# Side-chain edits in a nanobody directed at a bacterial four-helix bundle

The target is a four-helix bundle protein from a bacterium of the candidate phyla.

Target sequence: MYNGPELNESINSFTDLNAWKKAHELVLDIYSVTKTFPREELFGLVSQMRRAGASVTSNIAEGFSRNSSKEKIQFYTTAKGSLTELQSQLMIGRDIGYMLSHNFDDLFKKSKVVHKLVNGLIKTSKSYVI

The binder is a 120-residue nanobody, numbered sequentially rather than by an antibody scheme.

Starting sequence: QVQLQESGGGSVQAGGSLRLSCVASGSISSIKPMDWYRQAPGKQRELVAGINILRQTEYGDFVKGRFTISRDNAKNTVYLQMDSLKPEDTAVYYCAAFIRLRSGRYETYWGHGTQVTVSS

Here is the predicted structure of the unmutated complex.
Amino acid sequence: MYNGPELNESINSFTDLNAWKKAHELVLDIYSVTKTFPREELFGLVSQMRRAGASVTSNIAEGFSRNSSKEKIQFYTTAKGSLTELQSQLMIGRDIGYMLSHNFDDLFKKSKVVHKLVNGLIKTSKSYVI
Amino acid sequence: QVQLQESGGGSVQAGGSLRLSCVASGSISSIKPMDWYRQAPGKQRELVAGINILRQTEYGDFVKGRFTISRDNAKNTVYLQMDSLKPEDTAVYYCAAFIRLRSGRYETYWGHGTQVTVSS
Repeated sequence: MYNGPELNESINSFTDLNAWKKAHELVLDIYSVTKTFPREELFGLVSQMRRAGASVTSNIAEGFSRNSSKEKIQFYTTAKGSLTELQSQLMIGRDIGYMLSHNFDDLFKKSKVVHKLVNGLIKTSKSYVI
Repeated sequence: QVQLQESGGGSVQAGGSLRLSCVASGSISSIKPMDWYRQAPGKQRELVAGINILRQTEYGDFVKGRFTISRDNAKNTVYLQMDSLKPEDTAVYYCAAFIRLRSGRYETYWGHGTQVTVSS
């Protein structure tokens, strides 16, 4: 949300948010891993996972750009919903056998980190609602 | 229920080869990824190789092309061909598999481990 109140008051970019940085890493890894999925899934599971992942980063970026705490909370909550959808899709990929064990474990761990960071953005935004 | 049993371990001189096998038995509907891990005394368990149902593979960095994982779905078996063995490869090797049970539940099972000892 902020550029670090203990340092200064200026806000540079959504790319300075840890939540965005970690979500971006996750999305790039999703693209890499889903390249290995069967071609028949290109417009199925592959498309769905990539869309959900990109939605996480897009909603974090959009929430950052909003002036209203109420609007920030809405976008960050949408990002959280997209992340949960992605987590469900990761389990599908694991359970149908498309994923190597290490790739699933790594991606799911990264998704949990993103989930905590998005929750932090929501909590911070709520602390400024009047 | 489900058991994984490793075999093929033993002692070999550096530069030698071993072939590990792991057979899954029990109330199995399907086996998803299968993996080999190893653990040397005082060290953490580390991934050696993994293989999914599409037969895509991954290897730990230390393998450097020396090992090959493969699977035989008809026999519920995963193999690890280990060539050019080094003393550093001395460890207990474990098989692991993510399995859909006949009940429809998914669980990870581990074998008991097989000792590999490589002498200089």

The site on the target comprises helical residues T36, R94, D95, I96, S101 and H102, together with loop residues P38 and G97 through L100. Each mutant is made from, and compared with, the best design so far, called the template. All structures and binding effects described here, however plausible, are computed and not measured.

## 1. F98→R/Y106→I

The predicted consequence of F98→R/Y106→I is strengthened binding. In the binder's CDR3, F98 lies against target R94 and D95, and Y106 against D95. The new R98 forms a salt bridge with D95 while touching the like-charged R94, and I106 still meets D95. Giving the carboxylate a positive partner plausibly helps, although this pair cannot apportion the credit. Both edits enter the template.

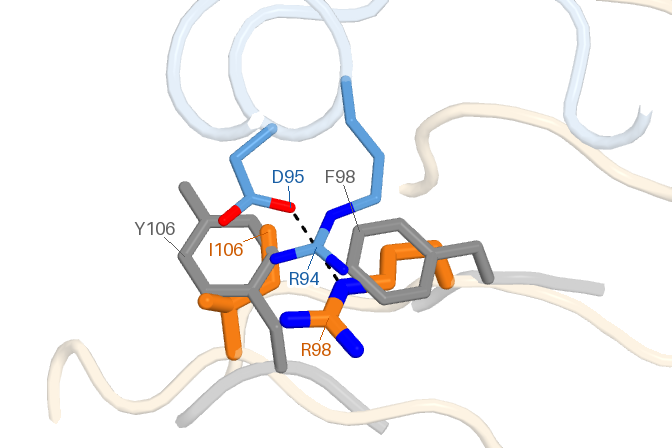
F98→R/Y106→I beside target R94 and D95, with old side chains in gray, new ones in orange and target residues in blue. Each close-up shows one of several predicted models, with close polar atoms joined by dashes; the description keeps to bonds found in a majority of the models.

## 2. I51→R/R98→G

For I51→R/R98→G, predicted binding is much lower. In the template, CDR2 residue I51 only grazes target L100, while R98 pairs with D95. The mutant has no reliably modelled position on the target, so its contacts are unknown. Glycine cannot supply the salt bridge, and arginine puts a charge where a hydrophobic side chain was. Either could be responsible, and neither is kept.

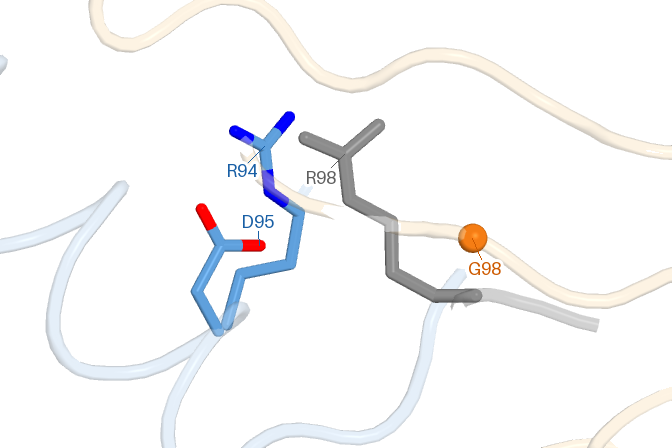
R98→G near target R94 and D95, with the mutant overlaid on the template's pose.

## 3. E58→G

As far as predicted binding goes, E58→G is beneficial. CDR2 residue E58 rests against target L100 and H102 and hydrogen-bonds to the H102 backbone, whereas glycine scarcely reaches either. Binder R98 also loses its contact with target R94. The lost contacts do not readily explain the gain, though holding a carboxylate beside a leucine may carry a desolvation cost. G58 joins the template.

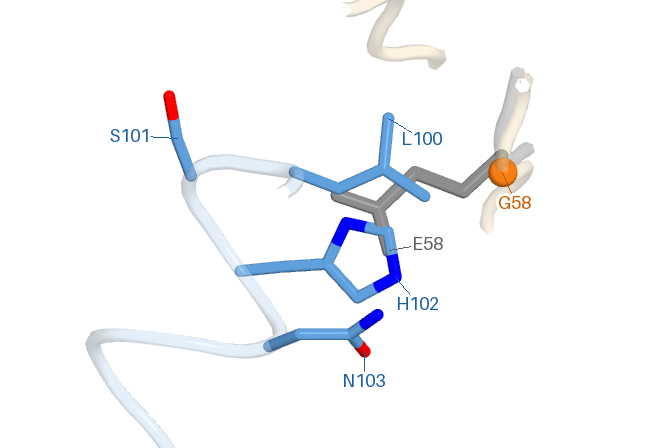
E58→G beside target L100, S101, H102 and N103.

## 4. I53→F/L54→M

The I53→F/L54→M mutant is predicted to engage the target far less strongly than the template does. In CDR2, I53 touches target G97 and Y98 and makes a backbone-to-backbone hydrogen bond with G97. F53 keeps the G97 interactions but loses Y98, while M54 meets target P38 and Y98 as leucine did. Binder R98 regains contact with R94. These modest differences hardly account for so large a loss, and both edits are discarded.

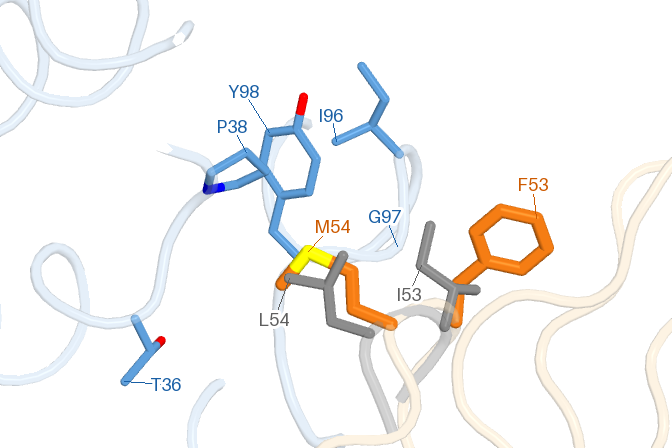
I53→F/L54→M with target T36, P38, I96, G97 and Y98.

## 5. L54→F/T57→N

With L54→F/T57→N, the nanobody is modelled as a looser binder than the template. F54 retains the leucine's contacts with target P38 and Y98, and N57, like threonine, only brushes L100. Elsewhere, binder N52 loses contact with L100, and R98 touches R94. A larger, rigid ring at 54 might displace CDR2, but a contribution from N57 cannot be excluded. The template is unchanged.

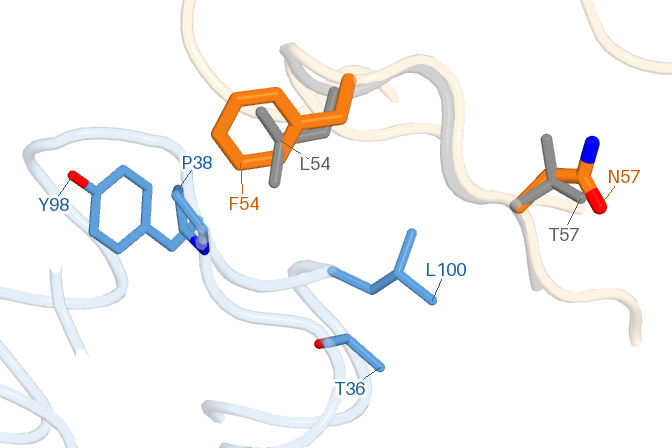
L54→F/T57→N with target T36, P38, Y98 and L100.

## 6. I106→Y

The computed consequence of I106→Y is weakened binding. Both side chains lie against target D95, and binder R98 additionally touches R94 in the mutant. Because this reversal isolates one edit of the first mutant, it shows that isoleucine is preferred to tyrosine when R98 is present. The contacts do not reveal why, although the smaller side chain may fit more easily beside the salt bridge. I106 stays.

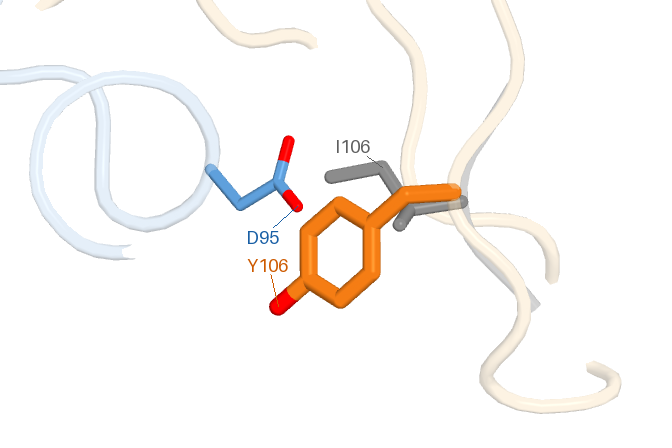
I106→Y beside target D95.

## 7. I53→V

For I53→V, predicted binding is essentially steady. Valine preserves the contact and backbone hydrogen bond with target G97 but no longer reaches Y98, and binder R98 touches R94. The same contact changes occur in mutant 4, so they are unlikely to explain the large loss there. A shorter β-branched side chain evidently suffices at 53, but with no gain the template keeps isoleucine.

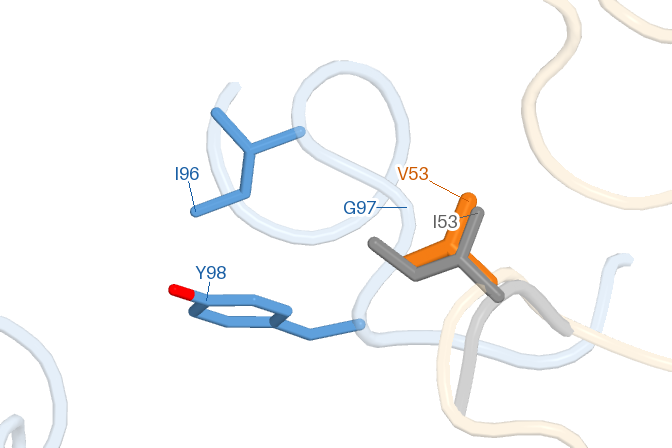
I53→V with target I96, G97 and Y98.

## 8. T57→V

In terms of modelled binding, T57→V is roughly neutral. The edit exchanges a hydroxyl for a methyl group while preserving shape, and both residues make only glancing contact with target L100. Binder R98 again touches R94. The hydroxyl appears dispensable at this peripheral position, and added hydrophobicity brings no evident benefit. T57 is retained.

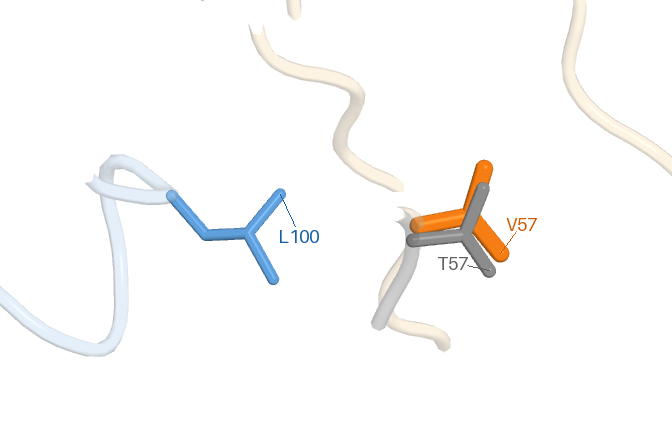
T57→V near target L100.

## 9. G58→W

The G58→W mutant is expected to engage the target about as strongly as the template does. Where glycine hardly meets the target, tryptophan lies against L100 and H102 and hydrogen-bonds to H102. Binder R98 also touches R94. There is thus room for a large side chain, so the earlier gain from glycine is unlikely to be simple relief of crowding. The added contacts yield no net advantage, and G58 remains.

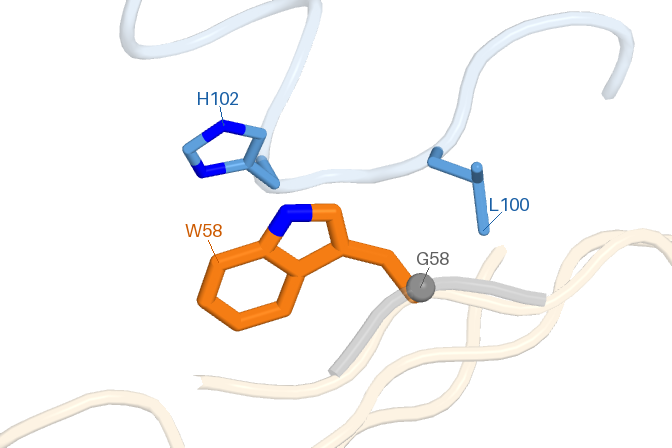
G58→W beside target L100 and H102.

## 10. R98→N

With R98→N, the nanobody is predicted to be a far looser binder than the template. Arginine forms a salt bridge with target D95, which the shorter, neutral asparagine cannot reproduce, and the mutant cannot be placed on the target with confidence. This single edit suggests that arginine's charge, reach or both matter greatly, and that its removal could alone explain mutant 2. R98 is kept.

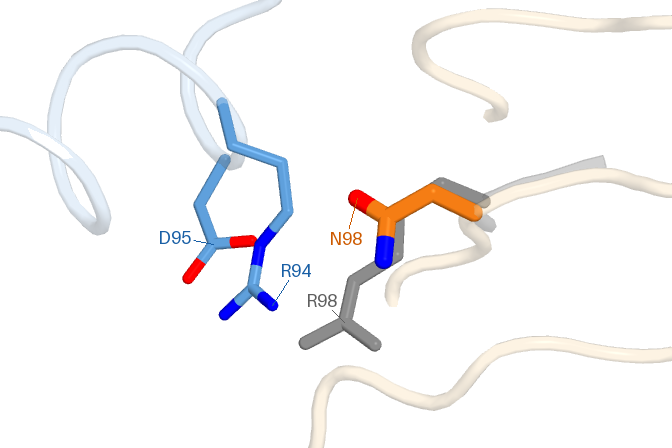
R98→N near target R94 and D95.

## 11. P33→V

The predicted consequence of P33→V is stronger binding. CDR1 residue P33 sits against target S101, whereas valine only skims M99 and S101. Elsewhere, binder N52 adds a hydrogen bond to the target G97 backbone, and R98 touches R94. The benefit may therefore be indirect: removing proline's backbone constraint could let the neighbouring CDR2 settle against the target loop. V33 is carried forward.

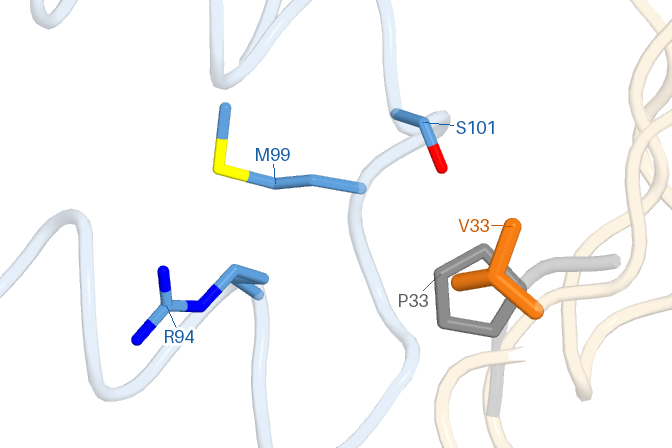
P33→V with target R94, M99 and S101.

## 12. I51→T/N52→F

For I51→T/N52→F, computed binding is much lower. In the template, I51 is marginal to target L100, but N52 touches L100 and hydrogen-bonds to the backbone of G97 and Y98. No dependable arrangement of the complex emerges for the mutant. Phenylalanine is bulkier and cannot make the amide's hydrogen bonds, making it the likelier cause, although T51 is not tested separately. Neither edit is adopted.

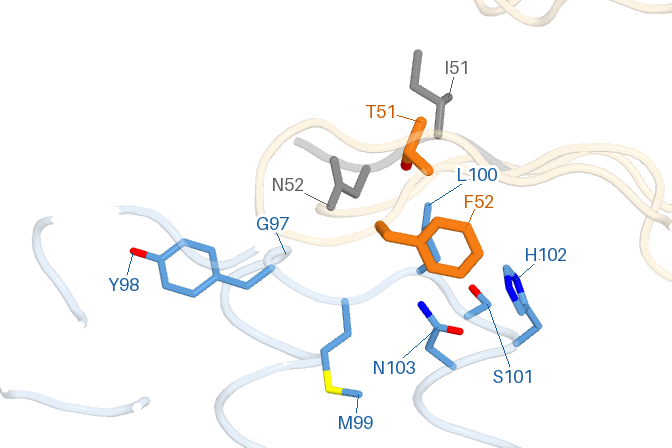
I51→T/N52→F near target G97 through N103, with the mutant overlaid on the template's pose.

## 13. G58→I

As far as predicted binding goes, G58→I is detrimental. Isoleucine makes fuller contact with target L100 and H102 than glycine does, but lacks tryptophan's hydrogen bond to H102. Size alone is a poor explanation, since tryptophan is tolerated in the earlier template. β-Branching, or covering the histidine without offering a polar partner, may be unfavorable. The template keeps G58.

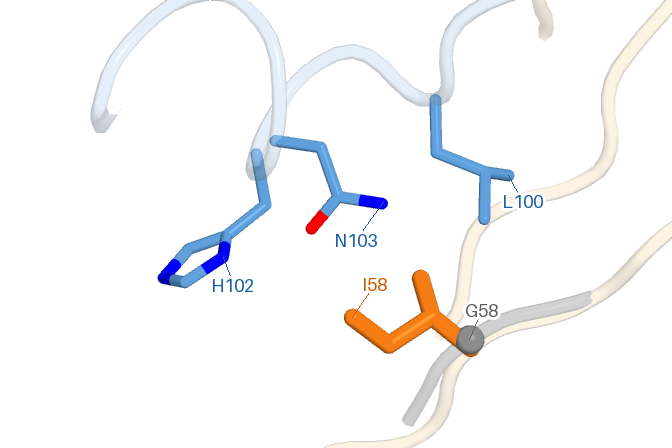
G58→I with target L100, H102 and N103.

## 14. D35→G/T57→S

The D35→G/T57→S mutant is predicted to engage the target far less strongly than the template does. CDR1 residue D35 hydrogen-bonds to target S101, while T57 is barely within reach of L100. The mutant's placement is too uncertain to assign contacts. Since position 57 tolerates valine, loss of the aspartate is the more probable cause, but the pair does not establish this. Both edits are set aside.

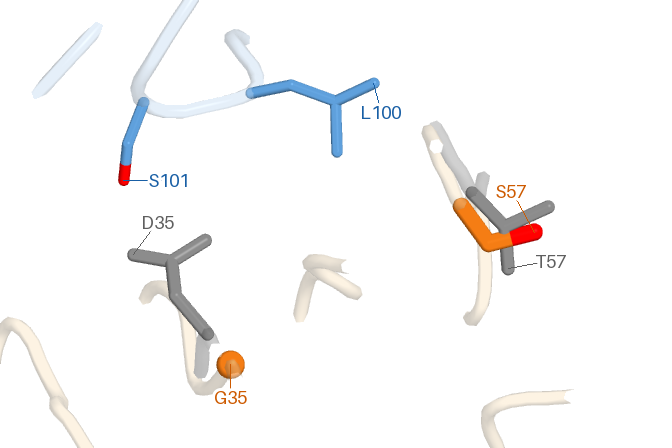
D35→G/T57→S near target L100 and S101, with the mutant overlaid on the template's pose.

## 15. D35→E

With D35→E, the nanobody is modelled as a looser binder than the template. Glutamate keeps the hydrogen bond to target S101, adds one to its backbone and presses against that residue. Meanwhile, binder V33 gains contact with target L100 and N52 loses it. The extra methylene may shift the fit of the target loop, suggesting that length matters here as well as the carboxylate. D35 is retained.

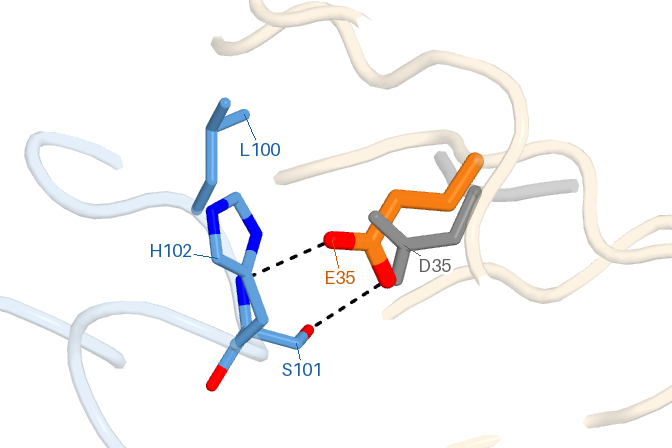
D35→E with target L100, S101 and H102.

## Final design

The best design is mutant 11, which carries P33→V/E58→G/F98→R/Y106→I. It is predicted to bind far better than the starting nanobody, with a confidently modelled interface.

Final sequence: QVQLQESGGGSVQAGGSLRLSCVASGSISSIKVMDWYRQAPGKQRELVAGINILRQTGYGDFVKGRFTISRDNAKNTVYLQMDSLKPEDTAVYYCAARIRLRSGRIETYWGHGTQVTVSS

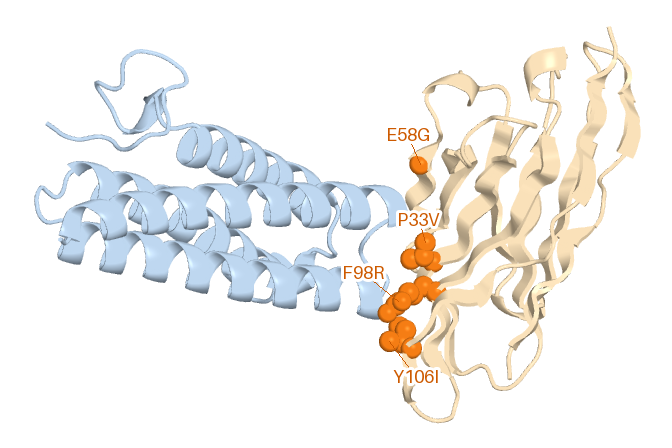
The final complex, with the target in pale blue, the binder in pale orange and side chains that differ from the start as orange spheres.

## What the target wants from a binder

The predictions favor a long, positive side chain facing target D95, supplied by binder R98 despite the nearby R94, with isoleucine rather than tyrosine at 106. They also favor short polar side chains along the adjoining stretch of the target: binder N52 for the G97 and Y98 backbone, and D35 for S101.

Around these, the modelled interface uses medium-sized aliphatic residues, with isoleucine or valine at binder position 53 against target G97, and L54 against P38 and Y98. Binder K32 lies along target D95 to G97, Q56 hydrogen-bonds to the T36 backbone, and framework L47 touches H102, though none of these is varied. Valine is preferred to proline at binder position 33. Position 58 fares better with glycine or tryptophan than with glutamate or isoleucine, and 57 accepts threonine or valine.

The predictions argue against replacing binder R98 with a small neutral residue and against lengthening D35. Removing the D35 side chain, substituting I51 and placing aromatics at 52 to 54 also look unfavorable, but only on the evidence of paired edits. Added contact is a poor guide by itself, since fuller contacts at 35 and 58 bring no predicted gain.